# Antibody Fv variants against a Burkholderia mallei putative pre-16S rRNA nuclease

Target, the putative pre-16S rRNA nuclease (residues written without a prefix): MSAALSRDATLLAFDYGEKRIGVAVGNLLTRTARALVIVRNLNREHRFKAVGELIAEWKPDALVVGLPLHPDGAPHEMTQRAMRFGNQLNGRFNLPVSWVDERYSSVEARAGLRARGDAADRVDAEAARVILQQYLDGLPDHHEFN

Starting Fv (heavy chain H: and light chain L:, each numbered sequentially): VH: QVQLQESGPGLVKPSETLSLTCTVSGFSASFYFWHWVRQAPGKGLEWLGVILVGGAPFYNTPFTSRLTISVDTSKNQFSLKLSSVTAADTAVYYCARGDMGPFEHWGQGTLVTVSS VL: EIVLTQSPDFQSVTPKEKVTITCRASQSVDDILHWYQQKPDQSPKLLIKHATRLESGIPSRFSGSGSGTDFTLTINSLEAEDAATYYCQQTDLFPWTFGQGTKLEIK

Predicted complex (target, then binder):
């Protein structure tokens, strides 16, 4: 049974990578996401301490994690690591976690950042924004949250 | 509420393909993680695999060559096919939903017997 | 693959007693371990998620503890209706696995 989210619920989204985790923030009222920061993925203790600080600061009501998949939809090793990360977020912070299939995120947004020569940190945080925006855009209707 | 119901033949001959469908109501099958679990008579629970958001499956290792899990979003169903069955595949088969890992919703289960 | 080993396999119990069931993982699963109850001819029912969190609608006599590799399900005053088979499950790493089960019967 899912908890109902408020109309102004705050969300954090994550683009999990081996070396860096991109983070974005948004809310259900504006239905817009913005890139926030990256977290260095040094080890389990470091990444969850940093994520915990972000959760304490932003007080999100729910979390979103991107699932990297092969173009044909087949899972790969990073798929499982992203799922493990999301399950650990749910377990450690007792917040609902939703998943976004990254195959349908905007490849052009990521390519545009690389074409402009943006730093890897901005690319990773922007990827998290794209993930969160895809989640917000994919919700069934504006007022159908349970 | 989310409700799950397994359907399919209860008897399958050895070497044939076991085929089951789980019908989902109360929610779209394409948005969540949907699992198959089985339980041989008198035995424990065995996780078979999952279909992920976007239709990508992940199978438990012993089943990777024989198991197919798929989703039909137009019918709000997901399916299991297990090829080349033997008597060892006789079990109650459950479909389940587990968005956060634990399975909050289970179907009622359907017994499939593999027998000549 | 993460193997979950439950103890005991079987226990004959008296109502009102405290019952403890353990689950040991072959490697750390953090707190991503869950407990299910299954009565004969029924689907499993989620009792406890993430080691300690009681699922909505489950009686407070059930509790869970542990993290890492060692986990415990406790029934603090057994009721006759608690006769069932209990399973732990980890969902930290694919393939997701269940313990072999612990059957409780009423004396």
């Amino acid at each position: 049974m899912s908890a109902a989210l408020s109309r102004d619920a705050t969300l954090l989204a994550f683009d999990y990578g081996e070396k860096r985790i991109g983070v974005a923030v948004g809310n259900l009222l504006t239905r817009t996401a913005r890139a926030l920061v990256i977290v260095r993925n040094l080890n389990r203790e470091h990444r969850f301490k940093a994520v915990g600080e972000l959760i304490a600061e932003w007080k999100p009501d729910a979390l979103v994690v991107g699932l990297p998949l092969h173009p044909d939809g087949a899972p790969h090793e990073m798929t499982q690591r992203a799922m493990r990360f999301g399950n650990q977020l749910n377990g450690r912070f007792n917040l609902p976690v939703s998943w976004v299939d990254e195959r349908y995120s905007s490849v052009e947004a990521r390519a545009g950042l690389r074409a402009r020569g943006d730093a890897a940190d901005r690319v990773d945080a922007e990827a998290a924004r794209v993930i969160l925006q895809q989640y917000l855009d994919g919700l069934p209707d504006h007022h159908e949250f349970n | 509420q989310v409700q799950l119901q397994e359907s399919g033949p209860g008897l399958v001959k050895p070497s044939e393909t076991l085929s089951l469908t789980c019908t989902v109501s109360g929610f779209s099958a394409s948005f969540y993680f949907w699992h198959w679990v089985r339980q041989a008579p008198g035995k424990g629970l065995e996780w078979l695999g999952v279909i992920l958001v976007g239709g990508a499956p992940f199978y438990n290792t012993p089943f990777t060559s024989r198991l197919t899990i798929s989703v039909d979003t137009s019918k709000n169903q997901f399916s299991l096919k297990l090829s080349s069955v033997t008597a060892a595949d006789t079990a109650v088969y459950y479909c389940a939903r587990g968005d956060m890992g634990p399975f909050e919703h289970w179907g009622q289960g359907t017994l499939v017997t593999v027998s000549s | 693959e993460i193997v979950l080993t439950q103890s005991p396999d079987f226990q004959s119990v008296t109502p009102k007693e405290k019952v403890t069931i353990t689950c040991r993982a072959s490697q750390s699963v953090d707190d991503i371990l869950h407990w299910y109850q299954q009565k004969p001819d029924q689907s499993p029912k989620l009792l406890i998620k993430h080691a300690t969190r009681l699922e909505s609608g489950i009686p407070s006599r059930f509790s869970g503890s542990g993290s890492g590799t060692d986990f415990t399900l406790t029934i603090n005053s057994l009721e006759a209706e608690d006769a069932a088979t209990y399973y732990c499950q980890q969902t930290d790493l694919f393939p997701w696995t269940f313990g072999q089960g612990t059957k409780l019967e009423i004396k």

All structures and effects on binding were computed rather than measured, and reflect how a structure prediction model judged the interface.

1. Changing A to V at position H:56 and R to T at position L:53 was predicted to weaken binding relative to the template, the best design so far, which here was the starting Fv. H:A56 had rested against target L69 and G73, while L:R53 had hydrogen-bonded to N94 and the backbone of N90 and G91. Threonine probably lacked the reach for those bonds, but the variant could not be placed reliably and neither change was tested alone.

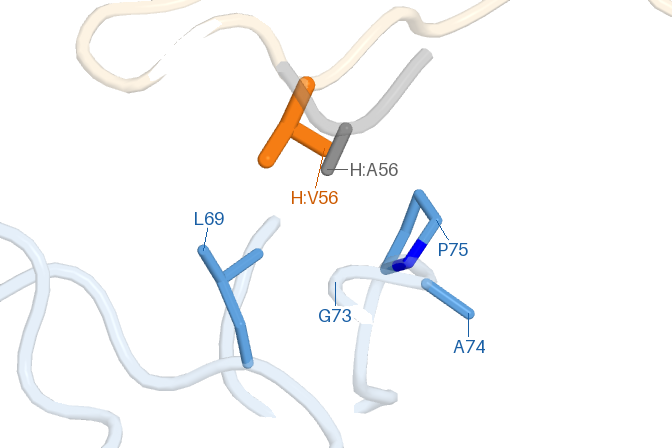
A to V at position H:56, with the old side chain in gray, the new one in orange and target L69, G73, A74 and P75 in blue. In every panel, a dashed line is a polar contact in that particular model; some don't hold up in repeat predictions, and the text doesn't count them.

2. F to Y at position H:33, with D to T at position L:92, gave a predicted loss. H:F33 had sat on a hydrophobic patch formed by target L67, M83 and W99, and L:D92 had made a salt bridge with R84. The new binding geometry was uncertain. A hydroxyl on the nonpolar patch, the missing negative charge, or both could have been responsible.

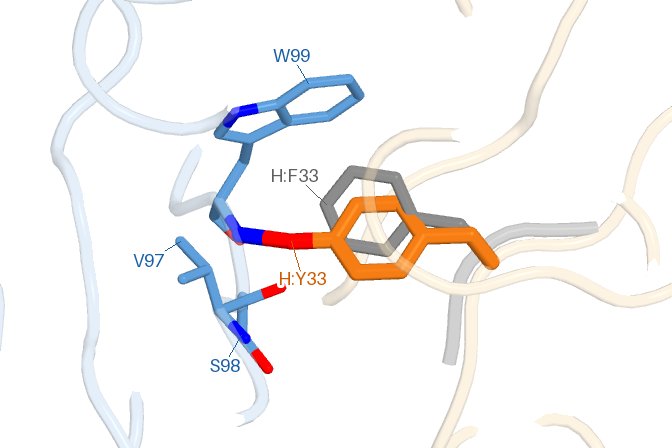
F to Y at position H:33 near target V97, S98 and W99, with the old binder overlaid on the new pose.

3. D to M at position H:99 was expected to hurt. In CDR-H3, H:D99 had shared a backbone hydrogen bond with target W99. No dependable pose emerged with methionine, so the contacts did not establish why it fared worse.

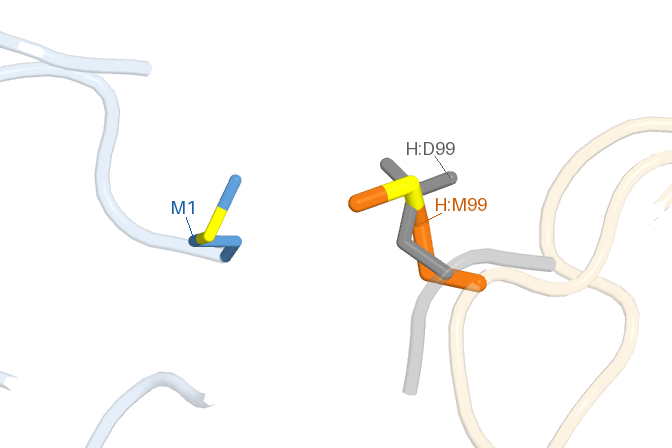
D to M at position H:99, shown with target M1.

4. The variant with F to V at position H:33 and F to H at position L:94 was predicted to bind far worse. Both phenylalanines had touched target M83, with H:F33 also covering L67 and W99, and L:F94 meeting Q80. A small valine and a more polar histidine may have left this largely hydrophobic surface poorly covered, although the pose was unreliable and their effects could not be separated.

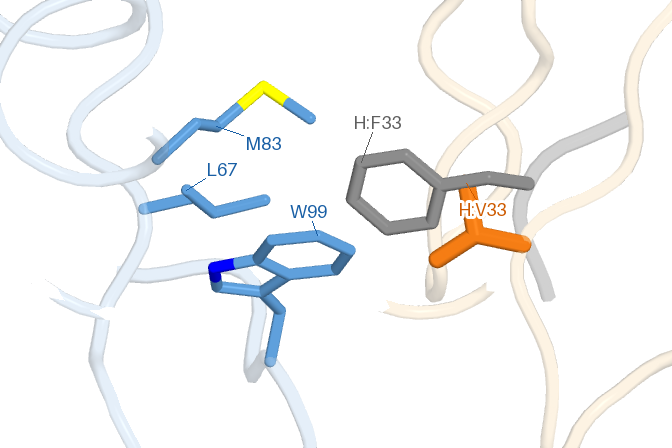
F to V at position H:33, shown with target L67, M83 and W99.

5. V to Y at position H:53 was expected to make a weaker binder. H:V53, in CDR-H2, had lain against target D101. The much larger tyrosine may not have fitted there, but the model offered no trustworthy arrangement in which to check this.

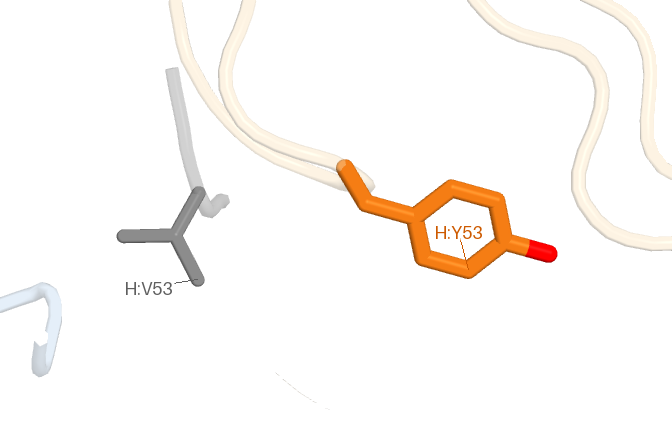
V to Y at position H:53, with the old binder overlaid on the new pose and no target residue near enough to draw.

6. T to S at position L:91 brought a predicted loss. L:T91, in CDR-L3, had formed a backbone hydrogen bond with target N87. Serine keeps the hydroxyl but lacks the methyl group, which might have helped hold the loop in shape. The variant's placement was too uncertain to confirm that.

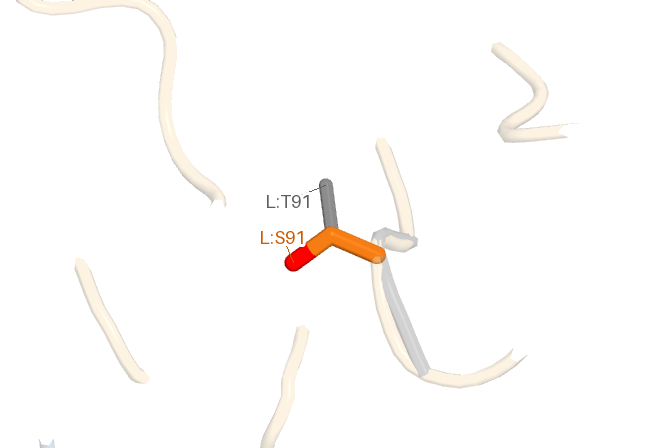
T to S at position L:91, with the old binder superimposed on the new pose and no target residue within drawing range.

7. With M to A at position H:100, the Fv was predicted to bind better. Methionine had contacted target N90, P96 and V97, and alanine retained N90 and V97. The backbone hydrogen bond between H:D99 and target W99 also disappeared. A gain despite these losses suggested that the long, flexible methionine had been awkward to accommodate. This variant became the template.

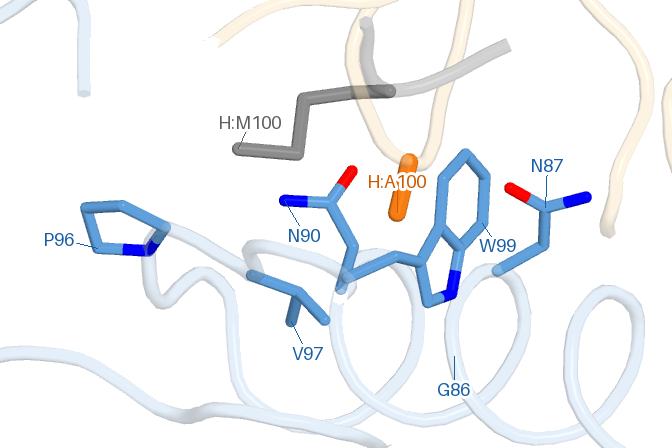
M to A at position H:100, shown with target G86, N87, N90, P96, V97 and W99.

8. D to Q at position L:30 left predicted binding about the same. The CDR-L1 aspartate had formed salt bridges with target R44 and R92, and glutamine replaced them with hydrogen bonds to the same arginines. Elsewhere, L:D92 gained a hydrogen bond to Q88 and L:I32 lost contact with N87. A neutral polar group thus appeared adequate here, but the change was not carried forward.

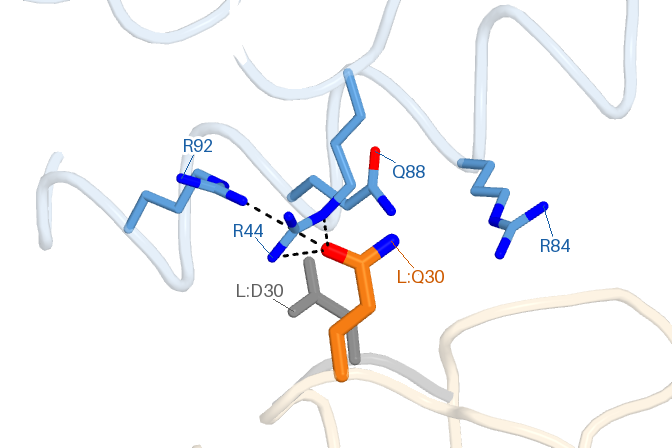
D to Q at position L:30, shown with target R44, R84, Q88 and R92.

9. D to L at position H:99 was predicted to bind worse. In this template the aspartate only grazed the target, and leucine did little more. The pose shifted, however: H:F33 lost target W99, while H:F31 moved from G138 and L139 to L67 and W99. Together with variant 3, this suggested that aspartate supported the loop's arrangement better than larger hydrophobic residues did.

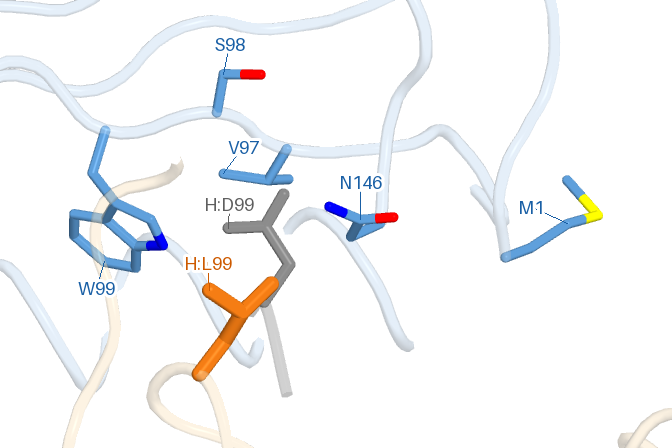
D to L at position H:99, shown with target M1, V97, S98, W99 and N146.

10. G to W at position H:55 produced a large predicted loss. The CDR-H2 glycine had made only faint contact with target D101 and R103, and the variant had no well-defined binding mode. Tryptophan may have been too bulky, or the loop may have needed a backbone conformation that glycine adopts more easily.

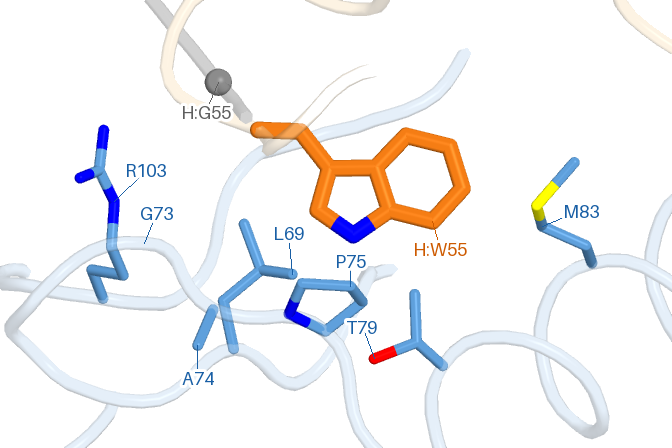
G to W at position H:55, shown with target L69, G73, A74, P75, T79, M83 and R103.

11. F to L at position L:94 was expected to help. In the template, this CDR-L3 phenylalanine leaned on target Q80 alone. Leucine touched both Q80 and M83 and made a backbone hydrogen bond to Q80, restoring contacts seen in the starting Fv, while H:F31 picked up V100. The smaller side chain may have let the loop settle more closely in this background. The change joined the template.

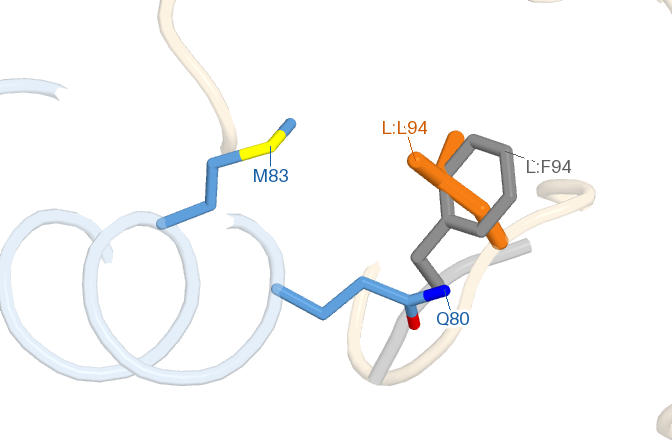
F to L at position L:94, shown with target Q80 and M83.

12. F to G at position H:31, combined with A to G at position H:56, made little difference to predicted binding. H:G31 kept the backbone-to-backbone hydrogen bond with target W99 but gave up the contacts with V100, Y135, G138 and L139. H:G56 lost L69 and only brushed G73. New contacts, including H:S28 with F145 and H:A100 with N87, may have compensated, or the lost ones may have contributed little. The template was retained.

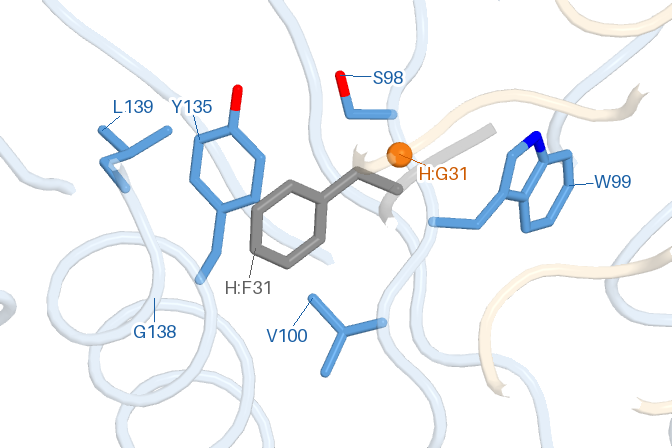
F to G at position H:31, shown with target S98, W99, V100, Y135, G138 and L139.

13. D to N at position L:30 and D to W at position L:31 were together expected to give a weaker binder. L:N30 made a hydrogen bond to target R44 in place of a salt bridge. L:D31 had lacked a consistent partner, whereas tryptophan spread across R44, F48, Q88, G91 and R92. Meanwhile, H:F31 lost its bond to W99 and its contacts with V100 and Y135. Removing two negative charges near these arginines may have outweighed the added packing, but neither change was isolated.

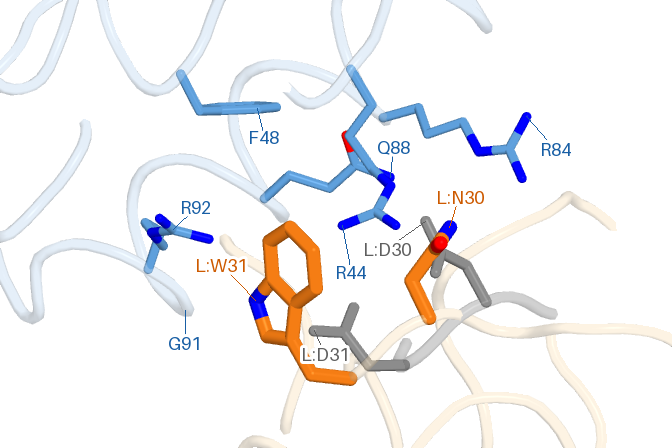
D to N at position L:30 and D to W at position L:31, shown with target R44, F48, R84, Q88, G91 and R92.

14. V to I at position H:53, with I to L at position L:32, gave a slight predicted gain. H:I53 kept valine's contacts with target L67, W99 and D101 and also reached V100. L:L32 held on to R84 and Q88 and added N87. H:F31 lost its interactions with W99, V100 and Y135 here too, so that loss was unlikely to explain variant 13 by itself. Either conservative change could have improved the fit, and both entered the template.

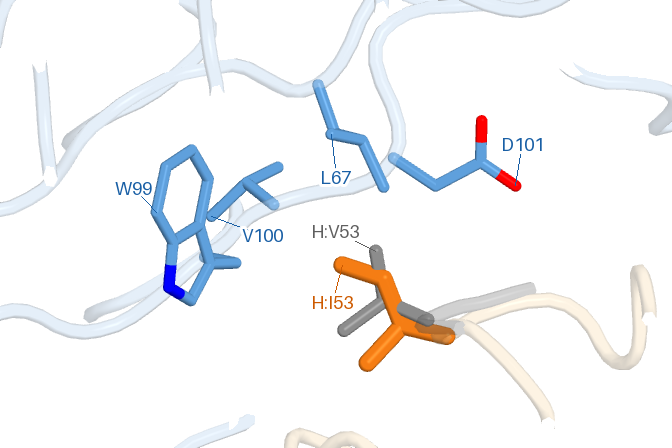
V to I at position H:53, shown with target L67, W99, V100 and D101.

15. L to F at position L:94, the reverse of variant 11, was predicted to be roughly neutral. This time both residues contacted target Q80 and M83 and made the backbone hydrogen bond to Q80. Elsewhere, H:F27 and H:Y32 gained contact with M1, while H:A100 and L:H50 lost hydrogen bonds to N87 and N90, respectively. Leucine's earlier advantage therefore seemed to depend on the surrounding sequence. The template kept leucine.

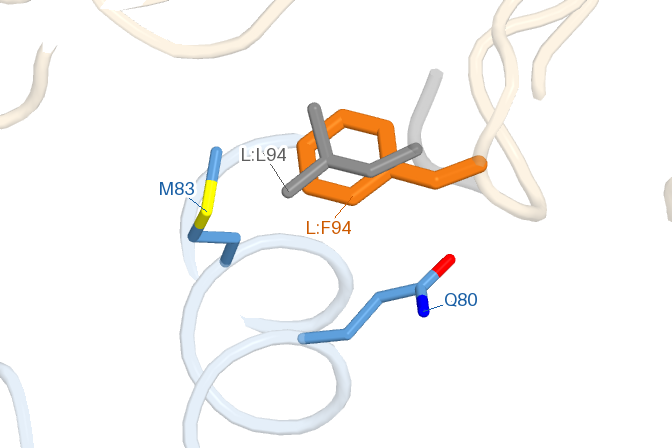
L to F at position L:94, shown with target Q80 and M83.

16. L to Y at position L:93 was a probable, though uncertain, predicted loss. Both side chains merely skimmed target Q80, so the local contacts offered no explanation. Farther away, H:F31 regained its earlier bond to W99, but H:A56, H:F58 and L:L32 lost G73, P75 and Q88, respectively. The change was not kept.

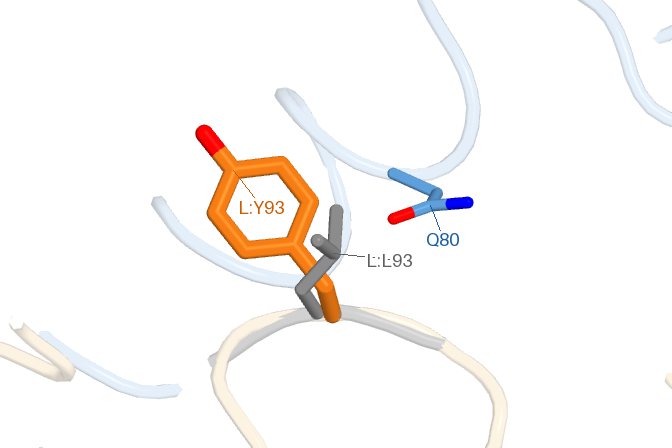
L to Y at position L:93, shown with target Q80.

The best design overall was variant 14, which carried V to I at position H:53, M to A at position H:100, I to L at position L:32 and F to L at position L:94. It was predicted to bind far better than the starting Fv, with moderate confidence in the modelled interface.

Final Fv: VH: QVQLQESGPGLVKPSETLSLTCTVSGFSASFYFWHWVRQAPGKGLEWLGVILIGGAPFYNTPFTSRLTISVDTSKNQFSLKLSSVTAADTAVYYCARGDAGPFEHWGQGTLVTVSS VL: EIVLTQSPDFQSVTPKEKVTITCRASQSVDDLLHWYQQKPDQSPKLLIKHATRLESGIPSRFSGSGSGTDFTLTINSLEAEDAATYYCQQTDLLPWTFGQGTKLEIK

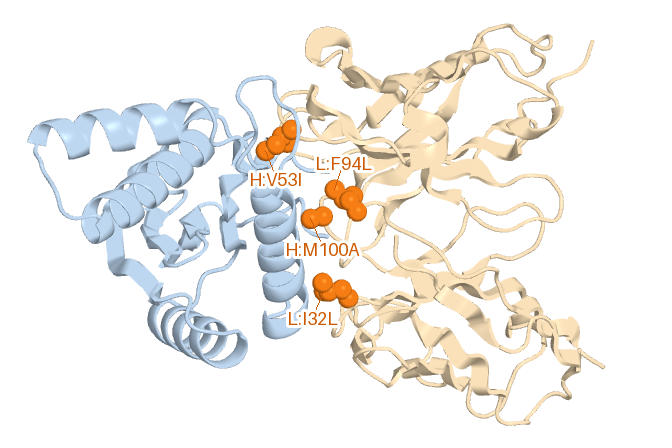
The final complex, with the target in pale blue, the binder in pale orange and side chains that differ from the start as orange spheres.

Against this target, the predictions favored hydrophobic cover for L67, M83 and W99, supplied by H:F33, H:L52, H:I53, L:L94 and L:W96. They supported keeping phenylalanine at H:33, although it was only replaced alongside other changes. They preferred a branched aliphatic residue at H:53 and a small alanine at H:100. At L:94, leucine matched or bettered phenylalanine, depending on the background.

On the polar surface, the favored design paired L:D30 and L:D92 with target arginines, the first with R44 and both with R84, and set L:L32 against R84, N87 and Q88. L:T91, L:H50 and L:R53 hydrogen-bonded to N87, N90 and the G91 backbone, respectively. Glutamine was tolerated at L:30, and the H:F31 ring appeared dispensable in the one combination tested.

The predictions disfavored tryptophan in place of H:G55, tyrosine at H:53, methionine or leucine in place of H:D99, and serine at L:91. They also went against the paired changes that removed L:R53, L:D92 or both CDR-L1 aspartates. Overall, they favored trimming or gently reshaping nonpolar side chains already at the interface over adding large aromatic ones.